We started from a nanobody that sat against a mostly helical surface of its target, a YgjP-like metallopeptidase domain-containing protein, touching it with all three CDR loops.

Here is the target: MKEITREDVLKICEKWQKELKVNVKRIQIREMKNKWGSYSSNGILTLNKELLKFPLECVEYVVLHELLHKIIPNHGRTFKTLLYAYMPEWEKFHEYLKNK

And here is the starting nanobody: DVQLVESGGGLVQPGGSLRLSCAASGFTISRRLASWFRQAPGKEREFIGAIGTAGGETYYAVSEKGRFTISRDNSKNTLYLQMNSLRPEDTAVYYCAALYGTFGRSNPRKYDYWGQGTLVTVSS

Modelled complex:
Amino acid sequence: MKEITREDVLKICEKWQKELKVNVKRIQIREMKNKWGSYSSNGILTLNKELLKFPLECVEYVVLHELLHKIIPNHGRTFKTLLYAYMPEWEKFHEYLKNK
Amino acid sequence: DVQLVESGGGLVQPGGSLRLSCAASGFTISRRLASWFRQAPGKEREFIGAIGTAGGETYYAVSEKGRFTISRDNSKNTLYLQMNSLRPEDTAVYYCAALYGTFGRSNPRKYDYWGQGTLVTVSS
Repeated sequence: MKEITREDVLKICEKWQKELKVNVKRIQIREMKNKWGSYSSNGILTLNKELLKFPLECVEYVVLHELLHKIIPNHGRTFKTLLYAYMPEWEKFHEYLKNK
Repeated sequence: DVQLVESGGGLVQPGGSLRLSCAASGFTISRRLASWFRQAPGKEREFIGAIGTAGGETYYAVSEKGRFTISRDNSKNTLYLQMNSLRPEDTAVYYCAALYGTFGRSNPRKYDYWGQGTLVTVSS
């Protein structure tokens, strides 16, 4: 089964930038230790290279999660409520990534 | 070139069954959320259901409970719609479509790729 491509990732990122009205300066895919993604205060979205081995919905979940922190900085009730509103299935994808 | 081609439409009697196929080329259908829509004359495209990439989970419109089943054969790069207990109101052009991710799956405006459709007529 082919890994997802950088183009697939960029299209997911473009979709969520539009939906959340967030402007990402740069998107990079690289090796990361102990995390699937990060979003810097400088507007750099970084995704773990290992995500390319997972279903696209898992990549979508990580992108949504990181960009939503631009709006809601912690993992409280408000963050999870918005996450669910955008992606009711988010826990399934979270668990999929936890189990590797 | 990305292409989706539906087939299997035709005339069927009320109460009958029909299986639609959607062959994908130019991309791997299991790497996208793949969906069925239909459009009756004078109506907007209506979401029927979808099959996702993470474990093949299926999503159905509430109105399609129990009569329709979506499946996928990855070795043939093909999506299927099994329709049972067909009614005259199921008469429509049926479309398959593909989406990056799962958000917006019930909204036809969110889809990147569409087939040309296959006509299903349910009439005695």

Numbering runs sequentially along each chain, with no antibody scheme. All structures and binding effects here are model predictions, and experiments might disagree.

In CDR1, R31 rested on the target's I4 and R32 paired with its D8. CDR2 lay against the target's P55, E57, E89, K92 and F93. In CDR3, Y100 and F103 supplied aromatic packing, while R105 and K110 formed salt bridges. Both chains had an E57, so I will always say which I mean. Each trial mutated the best design so far, which I call the parent.

Put simply, the first trial, F103R, made the binder stick less tightly in the prediction. In CDR3, F103 had nestled against the target's W16, E19 and Y86, with its backbone hydrogen-bonded to target E60. The arginine variant could not be placed reliably. Despite the nearby acids, this partly aromatic site probably preferred a ring to a charge.

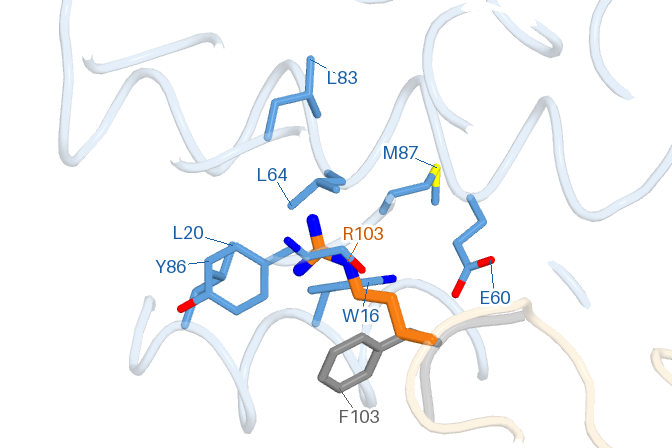
F103R near target W16, E60 and Y86, with the old side chain gray, the new one orange and target residues blue. In every panel, a dashed line is a polar contact in that particular model; the text goes by what most predictions agree on, which may be fewer bonds.

Here was the deal with T53V, in CDR2: it was predicted to bind worse. T53 had leaned on the target's E57 and hydrogen-bonded to it through both backbone and side chain. With valine, no dependable binding arrangement emerged. Valine has nearly threonine's shape, which suggests that the hydroxyl mattered.

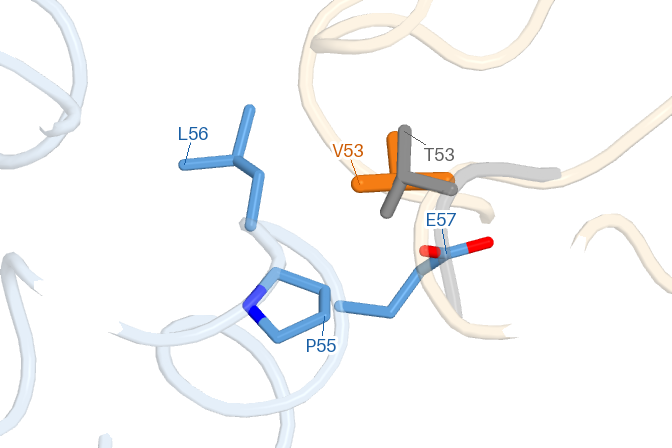
T53V beside target P55, L56 and E57.

Given T53K, the model expected diminished binding. You might have thought a lysine would suit the target's E57, but the binder's position became uncertain. A long, flexible chain presumably could not reproduce threonine's close-range hydrogen bonding.

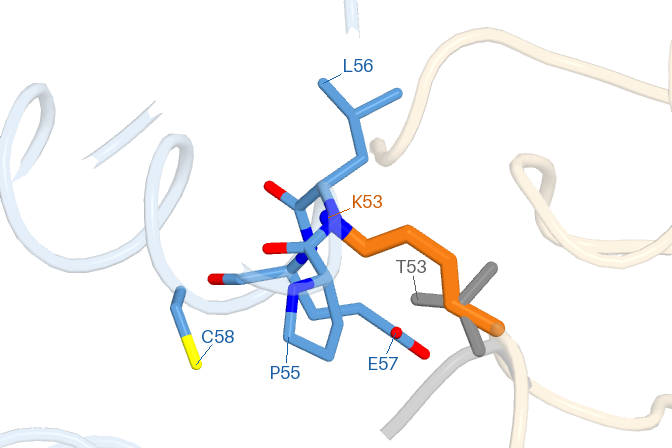
T53K with target P55, L56, E57 and C58.

With T102E, the variant was expected to fall short of the parent. T102, in CDR3, had rested against the target's E57, its backbone bonded to target E60. The variant had no clear placement, and I would suspect repulsion from setting another acid between those two.

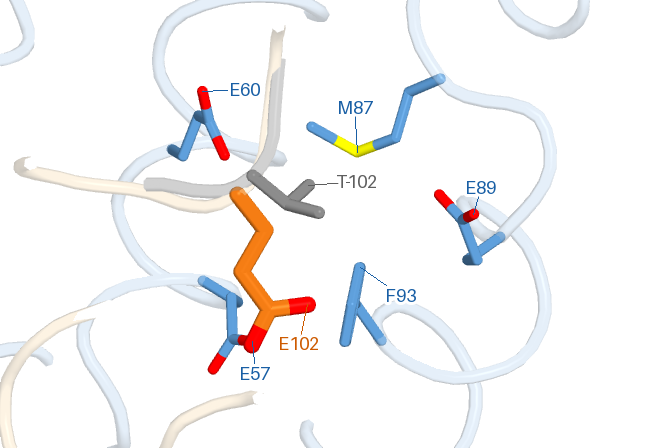
T102E among target E57, E60 and E89.

When F103K was introduced, the predicted verdict was impaired binding. As with arginine, the model could not settle on a complex. Lysine likely made a poor substitute for a flat ring against the target's W16 and Y86.

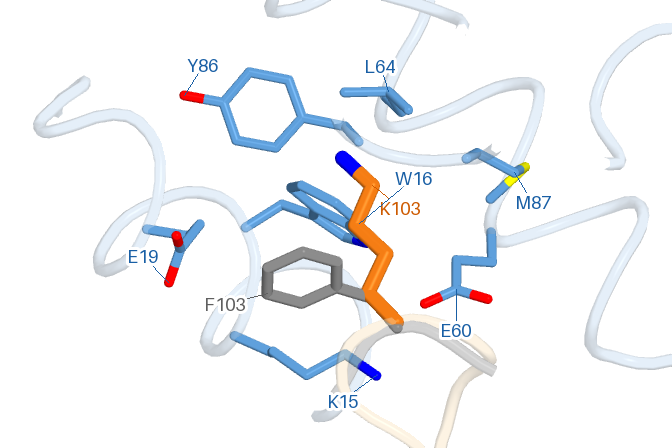
F103K facing target W16, E19 and Y86.

If you made F103G, computed binding went down. Again there was no trustworthy structure to inspect. Glycine added no charge, so losing the ring's packing, perhaps along with a looser loop, seemed to be enough to hurt.

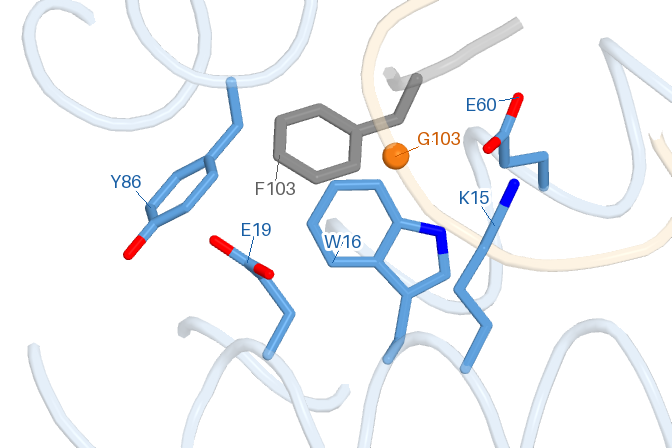
F103G near target W16, E19, E60 and Y86.

Put simply, A54F was predicted to make the binder stick more tightly. This CDR2 alanine had reached only the target's P55 and F93. Phenylalanine kept both, extended to target E57, C58, K92 and Y96, and added a backbone hydrogen bond to that glutamate. The ring apparently filled a largely hydrophobic space that a methyl group had left open. This variant became the parent.

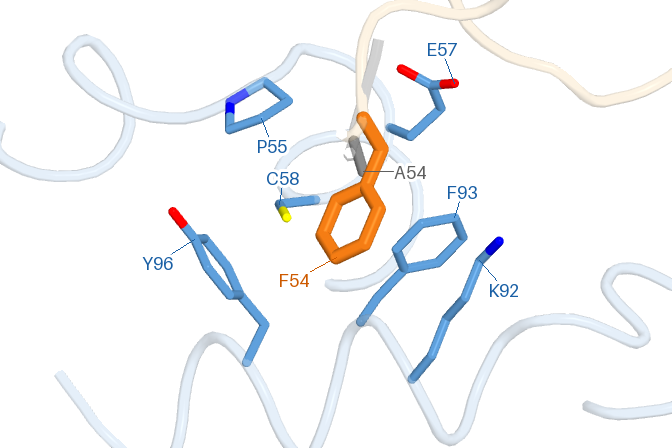
A54F among target P55, C58, K92, F93 and Y96.

Here was the story with R105K: it was modelled to bind far worse. R105, in CDR3, had formed a salt bridge with the target's E89. Lysine kept the charge, yet the variant found no convincing fit, so arginine's reach or its forked hydrogen-bonding group probably counted too.

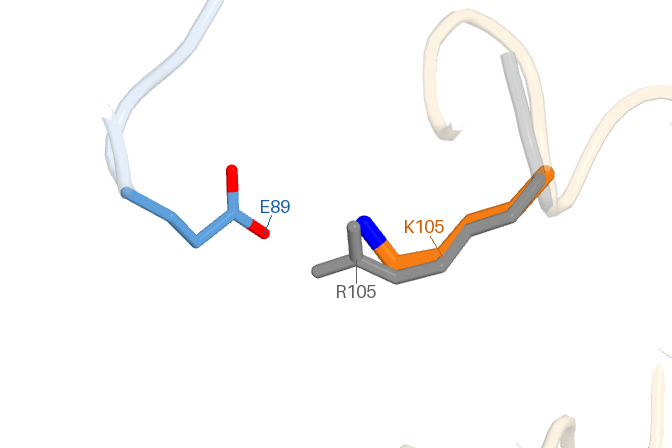
R105K with target E89.

Given the reverse swap farther along CDR3, K110R, the model expected weaker binding. Both lysine and arginine formed a salt bridge with the target's E19, so the contacts did not explain the difference.

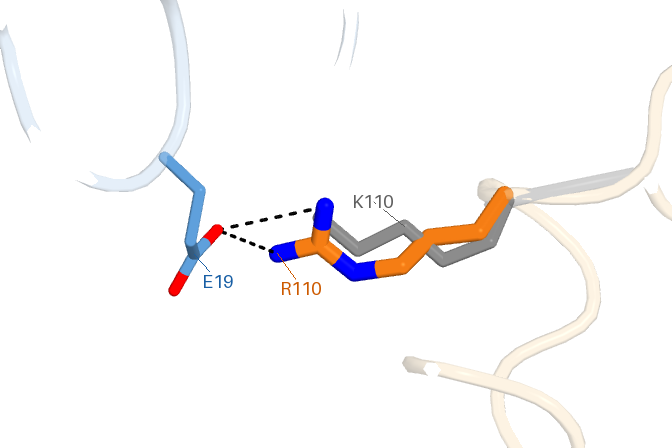
K110R with target E19.

With E57T in the binder's CDR2, the variant was expected to surpass the parent. A salt bridge to the target's K92 became a hydrogen bond. Meanwhile, binder T53 gained a hydrogen bond to the backbone of the target's E57, and binder Y59 gained one to that same residue. The smaller, neutral side chain may have let the loop settle better beside the target's acids. E57T joined A54F in the parent.

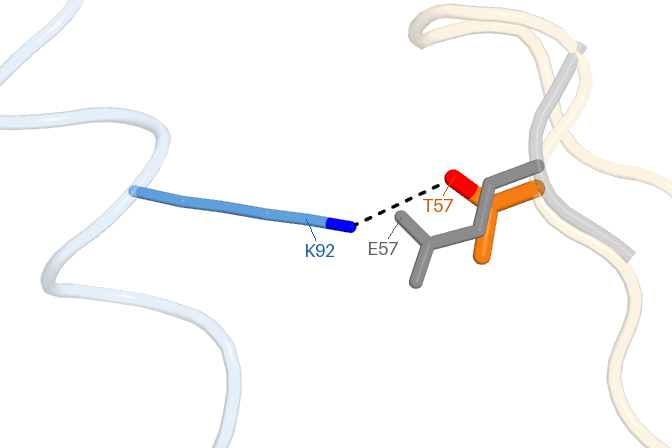
Binder mutation E57T with target K92.

Once T102K was introduced, the computed verdict was severe impairment. Threonine had fitted against the target's E57 and E60, whereas lysine left the binding arrangement unresolved. Both charges had now fared poorly here, which suggested that compact size mattered more than matching the acids.

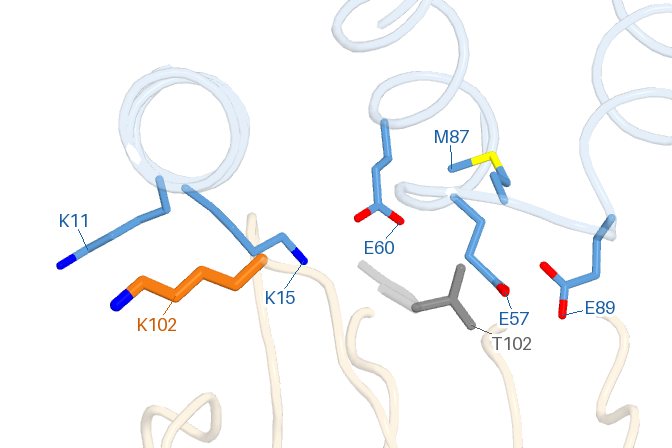
T102K among target K15, E57, E60 and E89.

If you made G101A, predicted binding dropped sharply. This CDR3 glycine had only grazed the target's I12, K15, L56, E57 and E60, yet with alanine the binder could not be positioned with any certainty. Perhaps there was no room for a methyl group, or the loop needed a bend that glycine makes easily.

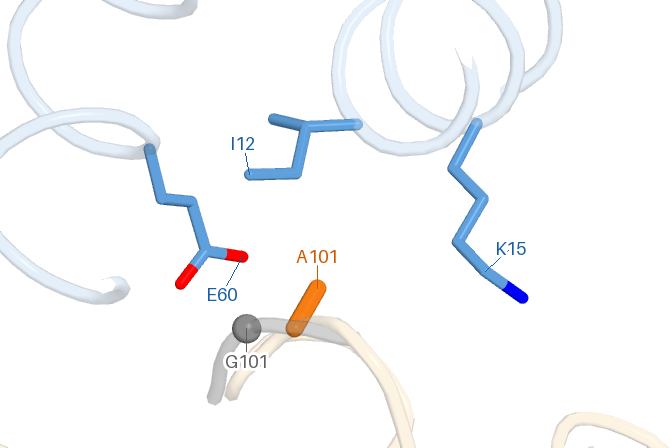
G101A near target I12, K15 and E60.

In plain terms, R32L made the modelled binder stick far more tightly. CDR1 gave up R32's salt bridge to the target's D8, and leucine made no lasting target contact. Elsewhere, though, binder T53 regained packing against the target's E57, which had lapsed along the way, and binder D112 formed a salt bridge with target K15. The benefit was probably indirect, through how the loops sat. R32L was carried forward.

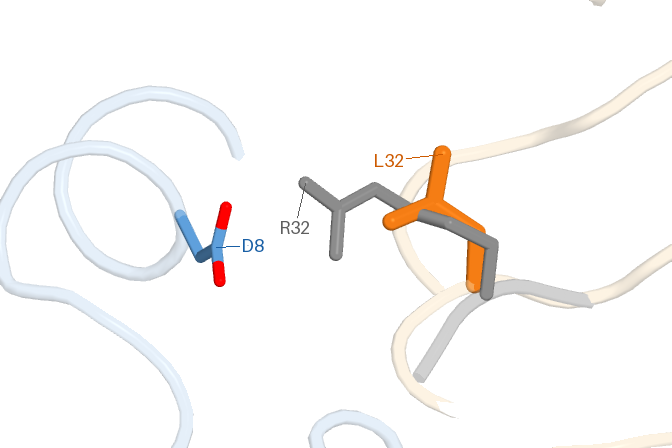
R32L with target D8.

So here was the deal with L32Y: it was predicted to bind far worse than the new parent. Neither residue held steadily to the target. Binder Y100 gained a hydrogen bond to target D8, but R31 came off target I4, and T53 lost its packing on the target's E57 and its bond to that residue's backbone. The bulkier ring may have displaced the neighboring loops.

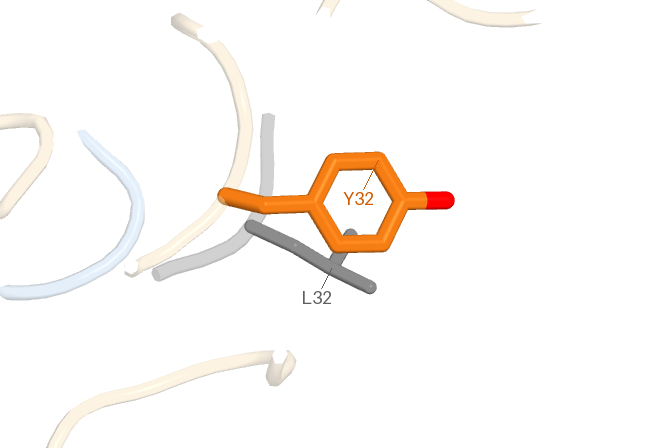
L32Y, with no target residue close enough to be drawn.

Given L99F, the model expected greatly diminished binding. Either side chain at this CDR3 position merely brushed the target's K15. Binder Y100 again gained a hydrogen bond to target D8, but R31 lost the salt bridge it made with that acid in the parent, and F103 lost its backbone bond to target E60. Here too, extra bulk seemed to disturb contacts at a distance.

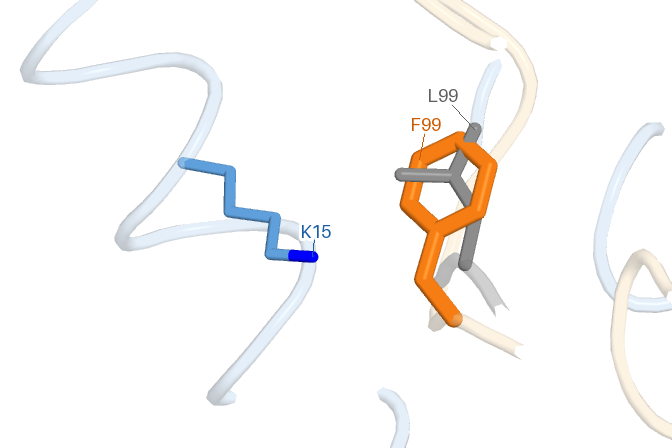
L99F with target K15.

With F103G, now tried on this parent, the variant was expected to fall short. Glycine kept the backbone hydrogen bond to the target's E60 and added one to its K15, but the packing on target W16, E19 and Y86 was gone. Binder R31 and T53 also lost packing, and D112 lost its salt bridge. Backbone bonds apparently could not make up for the ring.

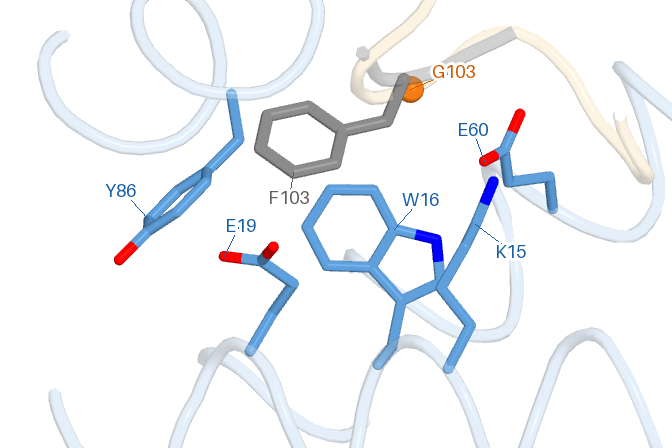
F103G beside target K15, W16, E19, E60 and Y86.

That left R32L/A54F/E57T as the best design, with a confidently modelled interface and far better predicted binding than the start.

Here is its sequence: DVQLVESGGGLVQPGGSLRLSCAASGFTISRLLASWFRQAPGKEREFIGAIGTFGGTTYYAVSEKGRFTISRDNSKNTLYLQMNSLRPEDTAVYYCAALYGTFGRSNPRKYDYWGQGTLVTVSS

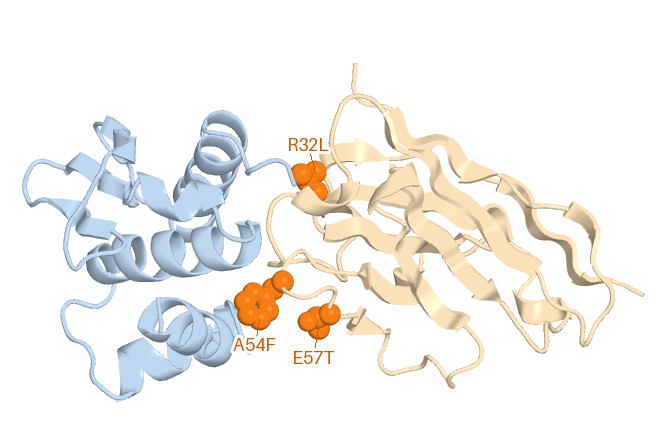
The whole final complex, with the target pale blue, the binder pale orange and the R32L/A54F/E57T side chains as orange spheres.

So what did this target want from a binder? The predictions favored aromatic rings on two patches: F54 against the target's P55, F93 and Y96, and F103 against its W16 and Y86. Between them, they favored compact threonines at 53 and 102 around the target's E57, with glycine at 101. Binder R31, Y59, Y100 and D112 also carried the interface, although none was varied.

For salt bridges, the model preferred arginine at 105 for target E89 and lysine at 110 for target E19, and keeping the charge alone was not enough. It favored neutral threonine at binder position 57 and leucine at 32, even at the cost of a salt bridge each. And it argued against charges at 102 or 103, removing the ring at 103, giving up the hydroxyl at 53, adding a side chain at 101, or putting aromatic bulk at 32 or 99.